Designing an antibody against a bacterial phosphate-binding protein

The target is the substrate-binding protein of a bacterial phosphate ABC transporter, possibly just one domain of it. The binder is an antibody Fv.

Target sequence: MIVNKENAVTELSKREIIDLYMGRNLYFPDGKLALRLDHPPTSEEREQFYQSLVKKTVAQVNAYWAKLLFTGRATPPMLMGNSNQVLDTIRNNRNAIGYIDEADLDQSVKVVGRVD

Starting design: VH: EVQLQESGPSLVKPSQTLSLTCSVTGDTNELVSWSWIRKFPGNKLEYMGYILLRKKPSYHPSLKSRISITRDTSKNQYYLQLNSVTTEDTATYYCARGDLEYWGQGTSVTVSS VL: DIVLTQSPATLSVTPGDSVSLSCRASQSVSRRLHWYQQKSHESPRLLIKYGSTLVSGIPSRFSGSGSGTDFTLSINSVETEDFGMYFCQQSYGALFTFGGGTKLEIK

Predicted structure:
């Protein structure tokens, strides 16, 4: 899990990450609204992330959001095109949070947790 | 409080390998990068590279063929290897943490016959 | 890679003068430009982070401004302990880079 270097968050638990990405909480622990980033539906990154986080397939996550969006309670994370776009968006947005494969990670962003 | 200290030889012969150790004490954030920087005679700084988590280390392009940065997490130590040194590698070498908020004291290395 | 150009290379002043040091980046680094002081036989000390944020414990006579490509470090009423080297450093790219430095010296 990665955030902007200027974000006050230094560490998030798996439960905090689940609550953010599944729409149960919209805010970082400091009360700032989280801009949650997601990878393309066909990507290995998205499949691995949700399998590790909540043990769900991409199809199951899509169905979950379809129901939740219909009730108007929350919106799904914002779709990015690839890992480079995730990094670029995180670098330029203080309240953005994303996930990335460790192989694609660099030090231009702050690591706040792992979901292995 | 985080403290960093570099150690290693102060004199290395040309064509040999320079090996330095960075020892870290105090509270550490395991999720930050760890960097090596050198200062040449004439007060020019060069960022040599960094290590972050278990990903492959990243290196300055001019050093890529002869540099290695490694670590031993059980000892809280970070290592620099620079192969095939020349007199142009004479510098003070620093390790640093994260966004370079913490630096070691530096160790002076001279490359000479 | 991102080149940082510092000017002037040397700045000679009398204690009490106010000064400004420049750092220009070859491409936008957003606010990810940081300023360091290095005195003889010491390690670099971080003064200003993210263009304008004063680091805890640094005297308020230091300030930073700018974003994108043009950055300035200002010292209001230079004190004798302020003489030394000043470096800018960017953290926008995956590999950090340093400016060539400005030497602040007594006139």
């Amino acid at each position: 899990m990665i955030v902007n270097k200027e974000n006050a968050v230094t560490e998030l638990s798996k439960r905090e990450i689940i609550d953010l990405y599944m729409g149960r909480n919209l805010y970082f622990p400091d009360g700032k609204l989280a801009l949650r980033l997601d990878h393309p539906p066909t990507s290995e990154e998205r499949e691995q992330f949700y399998q590790s986080l909540v043990k769900k397939t991409v199809a199951q996550v899509n169905a979950y959001w379809a129901k939740l969006l219909f009730t108007g309670r929350a919106t799904p994370p914002m779709l990015m095109g690839n890992s480079n776009q995730v990094l670029d968006t995180i670098r330029n947005n203080r309240n953005a949070i994303g996930y990335i494969d460790e192989a694609d990670l660099d030090q231009s962003v702050k690591v706040v947790g792992r979901v292995d | 409080e985080v403290q960093l200290q570099e150690s290693g030889p102060s004199l290395v012969k040309p064509s040999q390998t320079l090996s330095l150790t960075c020892s870290v004490t105090g509270d550490t954030n395991e999720l930050v990068s760890w960097s090596w920087i050198r200062k040449f005679p004439g007060n020019k700084l060069e960022y040599m590279g960094y290590i972050l988590l278990r990903k492959k280390p990243s290196y300055h392009p001019s050093l890529k063929s002869r540099i290695s940065i490694t670590r031993d997490t059980s000892k809280n130590q970070y290592y620099l290897q620079l192969n095939s040194v020349t007199t142009e590698d004479t510098a003070t070498y620093y390790c640093a943490r994260g966004d370079l908020e913490y630096w070691g004291q530096g160790t002076s290395v001279t490359v000479s016959s | 890679d991102i080149v940082l150009t510092q000017s002037p290379a040397t700045l000679s002043v009398t204690p009490g003068d106010s000064v400004s040091l420049s750092c220009r980046a070859s491409q936008s680094v957003s606010r990810r430009l940081h300023w360091y002081q290095q005195k003889s036989h010491e390690s670099p000390r971080l003064l200003i982070k993210y263009g304008s944020t004063l680091v805890s414990g640094i005297p308020s006579r230091f300030s930073g401004s700018g974003s994108g490509t043009d950055f300035t470090l200002s010292i209001n009423s230079v004190e004798t302990e302020d003489f030394g080297m000043y470096f800018c450093q960017q953290s926008y790219g995956a590999l950090f880079t340093f400016g060539g430095g400005t030497k602040l010296e007594i006139k």

The site takes in the target's N4–E6 loop, the R91–R94 region, the E102–S108 stretch and a strand bearing V111 and R114. Residues marked VH or VL belong to the antibody, and unmarked ones to the target. Each chain is numbered sequentially, without an antibody numbering scheme. All complexes here are computer models, and every binding outcome is predicted from them, not measured.

Each round alters the current lead, initially the starting design, and is compared with it.

1. Q: What happens with VH L53K, VL R32E and VL F96Q? VH L53 rests against E102 and V111, and VL F96 against Q107. VL R32 contacts K5 and R91 and hydrogen-bonds to the backbones of R91 and S108. A: The predicted effect is strongly negative, and no reliable complex emerges. Losing two hydrophobic contacts and the arginine's hydrogen bonds together may be too much.

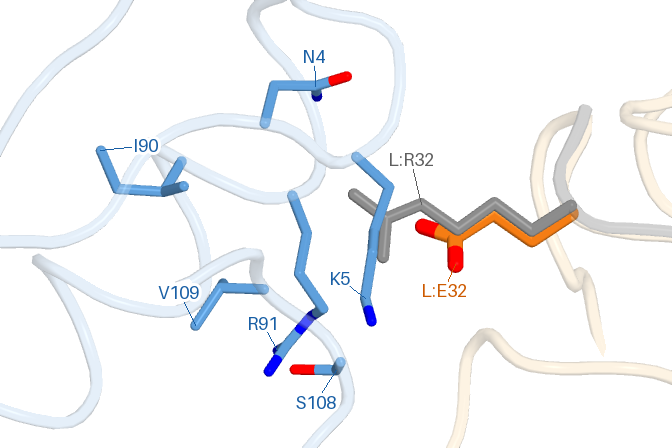
VL R32E, overlaid on the earlier pose near K5, R91 and S108, with the old side chain gray, the new one orange and target residues blue. Here and below, any dashes link polar atoms that lie close in one sampled model; the description keeps to bonds found in a majority of the models.

2. Q: How do VH R54K and VL S30A fare? VH R54 bonds through its backbone to E102 and lies near the similarly charged R114, while VL S30 has no lasting contact. A: The pair is predicted to be tolerated, without displacing the lead. VH K54 keeps the backbone bond, which probably needs no particular side chain.

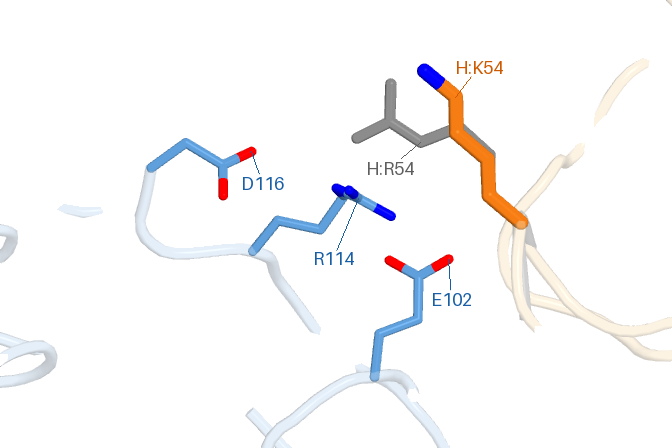
VH R54K beside E102, R114 and D116.

3. Q: What about VL R31E with VL S91R? VL R31 forms a salt bridge with E6, close to the positive R94, and VL S91 grazes S108. A: Predicted binding is much weaker, with no dependable pose. A glutamate could repel E6, and an arginine may crowd the serine's space.

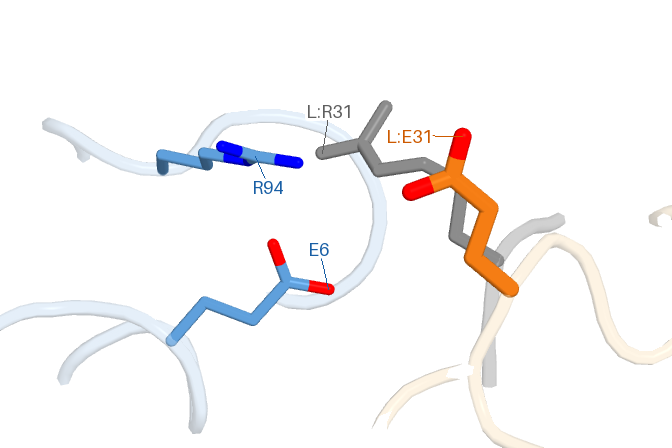
VL R31E with E6 and R94.

4. Q: What follows from VH R54F and VL F96N? The arginine makes its backbone bond to E102, and the phenylalanine lies against Q107. A: This is predicted to be very damaging, and the model cannot place the antibody with confidence. As in round 1, the ring at VL 96 is lost, making it a suspect, though neither round isolates it.

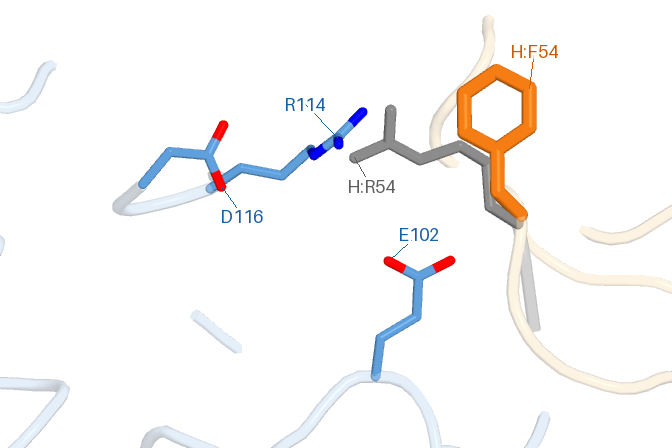
VH R54F near E102, R114 and D116.

5. Q: How does the design respond to VH L31K, VL R32Y and VL A94N? VH L31 touches V111 and V112, and VL R32 bonds to the R91 and S108 backbones. VL A94 touches D106 and bonds through its backbone to Q107. A: The changes are predicted to be harmless but no improvement, so the lead stands. VH K31 keeps V111 and forms a salt bridge with E11. VL Y32 bonds to N4 and the R91 backbone, and VL N94 preserves the alanine's contacts. Gains and losses seem to balance.

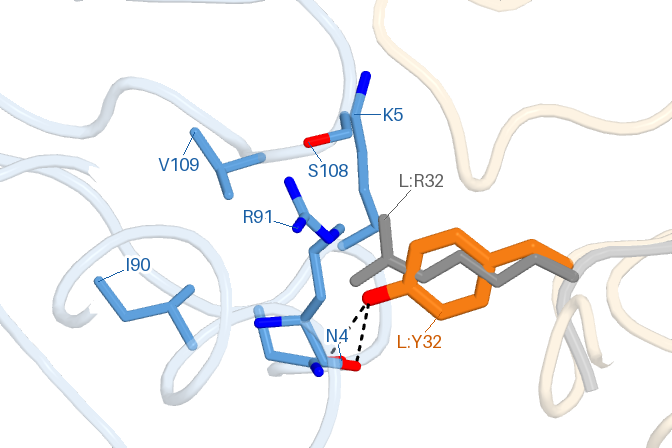
VL R32Y among N4, K5, R91 and S108.

6. Q: What comes of VH S33R, VH L52F and VL Y50T? VH S33 hydrogen-bonds to Q107, VH L52 contacts L105 and Q107, and VL Y50 lies against K5 and E6. A: The set is predicted to be very harmful, leaving no credible complex. Two larger side chains may crowd Q107, while threonine offers less surface than tyrosine.

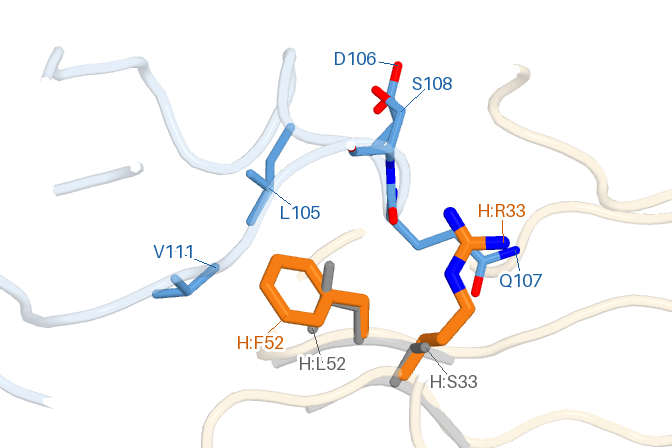
VH L52F and VH S33R, overlaid on the earlier pose near L105, Q107 and V111.

7. Q: What do VL R32H and VL G93S do? The arginine contacts K5 and R91 and bonds to the target's backbone, while the glycine just brushes S108. A: Predicted binding is stronger, and this becomes the current lead. VL H32 touches N4, K5, E6 and R91 only lightly, VL S93 still brushes S108, and VL S91 gains a backbone bond to K5. Removing a positive charge between K5 and R91 may help, but the tyrosine in round 5 also did that without a net gain, so the explanation is incomplete.

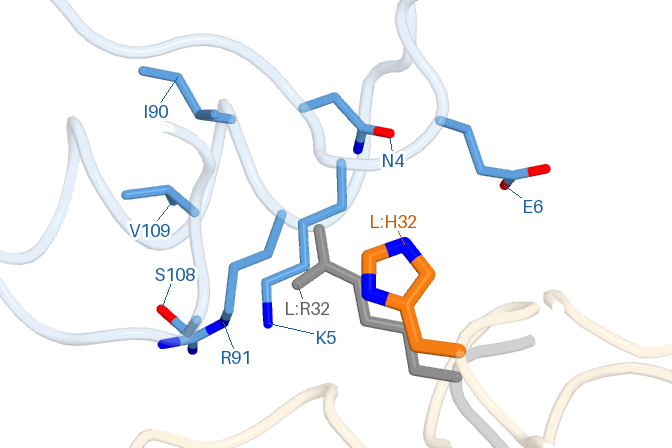
VL R32H with N4, K5, E6 and R91.

8. Q: How do VH Y50T, VL S30Q and VL R31H turn out? VH Y50 rests on Q107, VL S30 skims R91 and N92, and VL R31 pairs with E6. A: The predicted effect is sharply negative, and the pose becomes uncertain. Giving up both a ring against Q107 and the E6 salt bridge is a plausible cause.

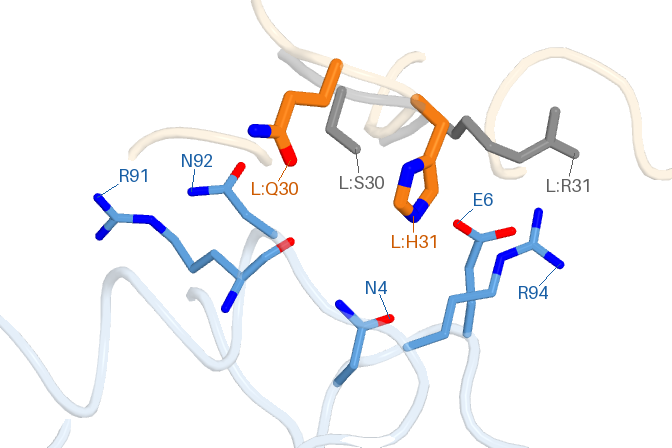
VL R31H and VL S30Q, overlaid on the earlier pose near E6, R91, N92 and R94.

9. Q: What if VL R31K accompanies VL S91R? VL R31 holds the salt bridge to E6, and VL S91 bonds through its backbone to K5. A: This is predicted to be harmful. VL K31 hardly reaches E6, so keeping the charge does not keep the bridge. VL R91 presses against K5, where the two positive charges probably repel. A new contact between VH L31 and R114 does not compensate.

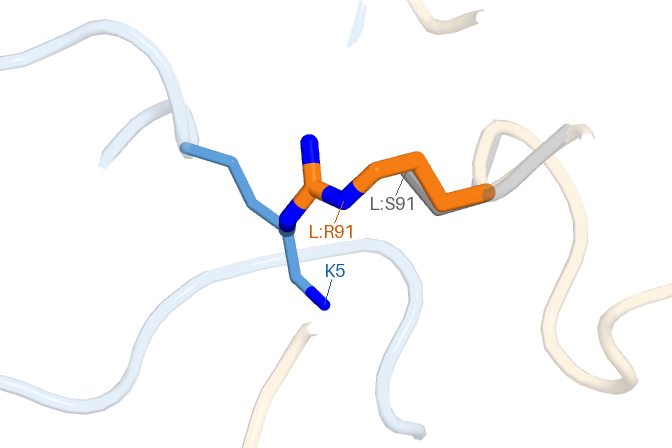
VL S91R beside K5.

10. Q: What results from VH E30Y, VH L52K and VL S30Y? VH E30 has no consistent contact, VH L52 lies along the L105–Q107 segment, and VL S30 skims R91 and N92. A: Predicted binding is far weaker, with no trustworthy pose. Lysine may be a poor partner for hydrophobic L105, though either tyrosine could also interfere.

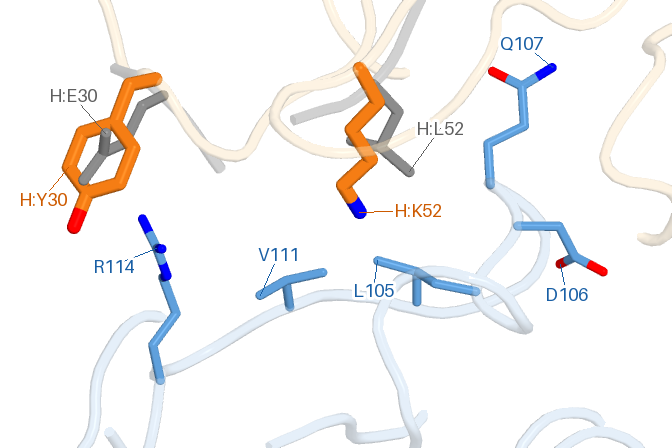
VH L52K and VH E30Y, overlaid on the earlier pose near L105, Q107 and R114.

11. Q: What is the effect of VH Y50R, VH G98W and VH D99E? VH Y50 contacts Q107, VH G98 grazes it, and VH D99 forms a salt bridge with K5. A: The trio is predicted to be severely damaging, and no convincing complex forms. Tryptophan may not fit where glycine sat, and the other changes could disturb the hold on Q107 and K5.

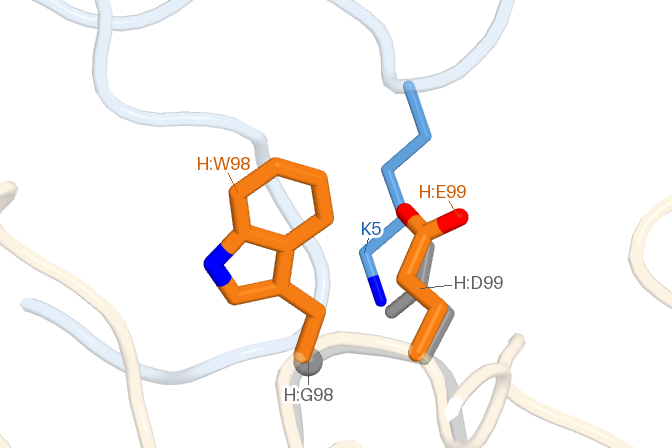
VH G98W and VH D99E, overlaid on the earlier pose near K5.

12. Q: Where do VL S52T, VL T53E and VL S93G leave the design? The first two positions have no stable contact, and VL S93 lightly touches S108. A: The predicted effect is neutral, and the lead is retained. VL E53 sits near the negative E6 without evident cost. Since restoring glycine at VL 93 is tolerated here, the histidine probably drives the gain in round 7.

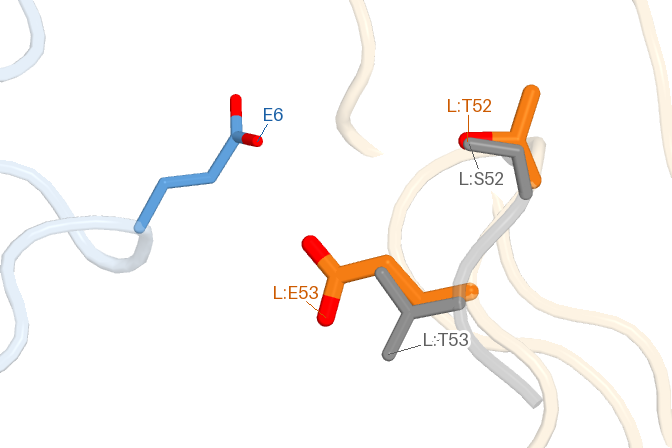
VL T53E and VL S52T with E6.

13. Q: What do VH L31Y and VL F96Y bring? The leucine contacts V111 and V112, and the phenylalanine contacts Q107. A: The pair is predicted to be advantageous and is carried forward. VH Y31 spreads along the strand from V111 to R114. VL Y96 keeps the ring contact and adds hydrogen bonds to K5, Q107 and the Q107 backbone. VH K56 gains a bond to the A103 backbone, while VH R54 and VH K55 lose theirs to E102. Both the broader packing and the new hydroxyl at VL 96 may contribute.

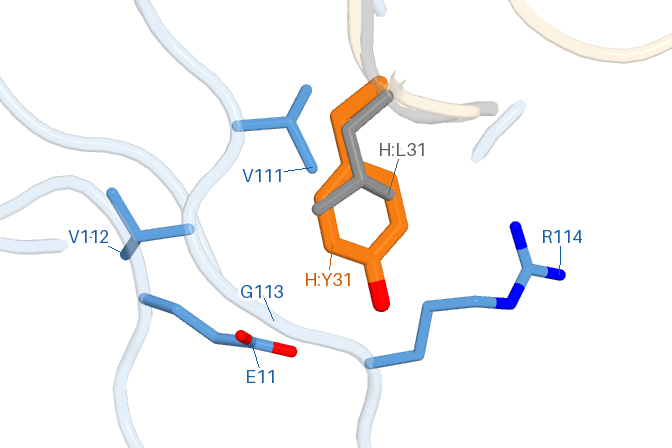
VH L31Y alongside V111, V112, G113 and R114.

14. Q: How do VL Y50K and VL Y92W compare with the lead? VL Y50 lies against K5 and E6 and bonds to the K5 backbone. VL Y92 rests on R91 and N92 and bonds to N92. A: Predicted binding is weaker. VL K50 keeps the backbone bond and E6 contact but no longer packs against K5, and VL W92 retains only R91. Contacts also shift around the second VH loop. The tyrosines seem to fit better than either replacement.

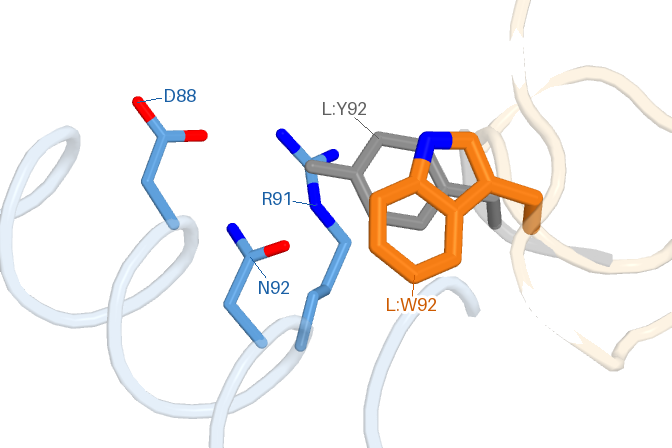
VL Y92W near D88, R91 and N92.

15. Q: What happens when VL Y50K joins VH D99Q and VL Y96F? All three original residues engage K5, with VH D99 providing a salt bridge, and VL Y96 also bonds to Q107. A: The predicted effect is heavily negative. VH Q99 offers only a neutral hydrogen bond, VL K50 again loses packing with K5, and VL F96 touches Q107 without any hydrogen bonds. Loosening the hold on K5 from three sides likely explains much of the drop.

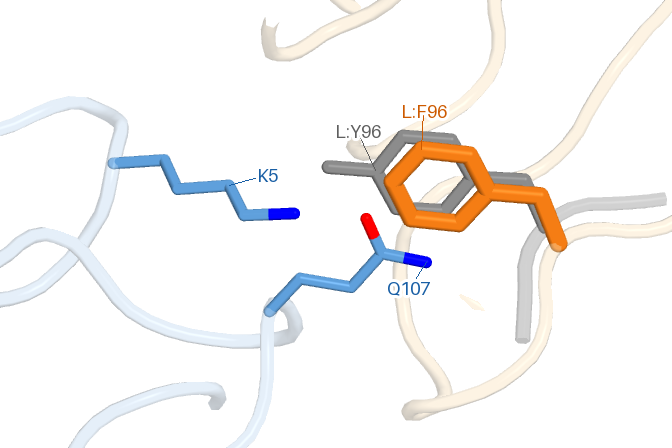
VL Y96F with K5 and Q107.

16. Q: How about VH L53I, VL A94R and VL Y96I? VH L53 now contacts E102 and L105, VL A94 meets D106 and Q107, and VL Y96 bonds to K5 and Q107. A: These are predicted to be highly harmful, with no reliable placement. Isoleucine at VL 96 lacks both ring and hydroxyl, and arginine may be too long beside the target's loop.

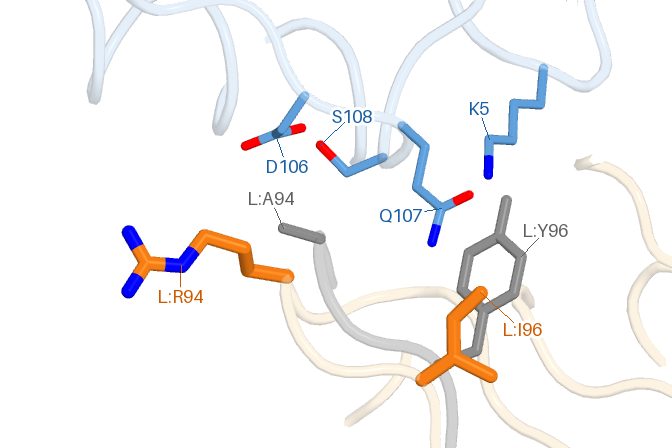
VL A94R and VL Y96I, overlaid on the earlier pose near K5, D106, Q107 and S108.

17. Q: What do VH R54K, VH G98D and VL S91G change? VH R54 now lacks a regular contact, VH G98 grazes Q107, and VL S91 bonds through its backbone to K5. A: Together they are predicted to be helpful, giving a new lead. VH D98 adds a second salt bridge to K5, VH K54 stays clear of the target, and VL G91 only skims S108. VH Y31 loses V112 and G113, and VL Y96 loses one bond to Q107. The extra bridge is the likeliest benefit, although it is not tested alone.

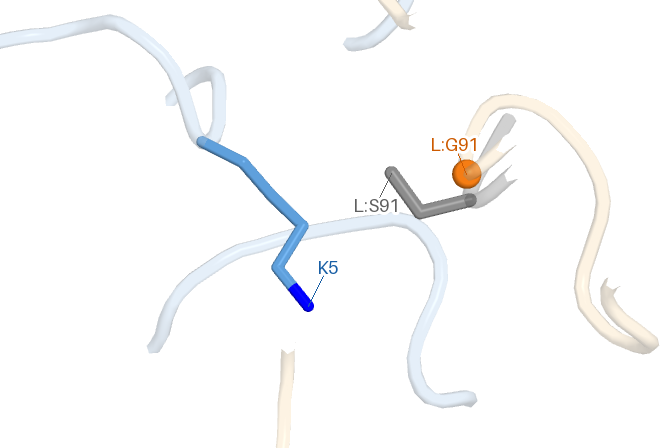
VL S91G near K5.

18. Q: What becomes of the design with VH Y31N and VH D98W? The tyrosine bonds to E102 and R114 and rests on V111, while the aspartate pairs with K5. A: Predicted binding is much weaker, and the pose is no longer dependable. Asparagine probably cannot span the tyrosine's contacts, and tryptophan forfeits the salt bridge and may be too bulky, as suspected in round 11.

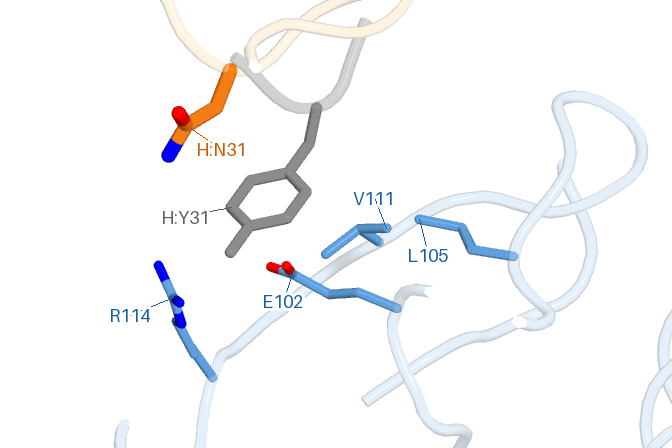
VH Y31N, overlaid on the earlier pose near E102, L105, V111 and R114.

The best design comes from round 17, with a confidently modeled interface and much stronger predicted binding than the start. It carries VH L31Y, VH R54K, VH G98D, VL R32H, VL S91G, VL G93S and VL F96Y.

Final design: VH: EVQLQESGPSLVKPSQTLSLTCSVTGDTNEYVSWSWIRKFPGNKLEYMGYILLKKKPSYHPSLKSRISITRDTSKNQYYLQLNSVTTEDTATYYCARDDLEYWGQGTSVTVSS VL: DIVLTQSPATLSVTPGDSVSLSCRASQSVSRHLHWYQQKSHESPRLLIKYGSTLVSGIPSRFSGSGSGTDFTLSINSVETEDFGMYFCQQGYSALYTFGGGTKLEIK

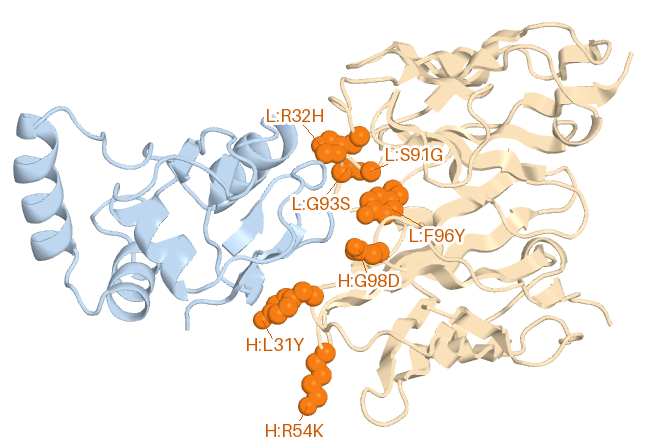
The whole final complex, with the target pale blue, the binder pale orange and side chains that differ from the start as orange spheres.

What does this target want? Because every round combines changes, the preferences at single positions are inferences. The predictions favor surrounding K5 with aspartates at VH 98 and VH 99 and tyrosines at VL 50 and VL 96. Around Q107, they favor rings at VH 50 and VL 96, hydrogen bonds from VH S33 and VH Y47, and the backbone bond from VL 94.

At the edges, they favor leucines at VH 52 and VH 53 against L105, and tyrosine at VH 31 reaching E102, V111 and R114. Arginine at VL 31 suits E6, while histidine at VL 32 and tyrosine at VL 92 suit the R91 region.

The predictions argue against added positive charge beside K5, bulky residues at VH 33, VH 98 or VL 91, nonaromatic residues at VL 96, and giving up the salt bridges to K5 and E6.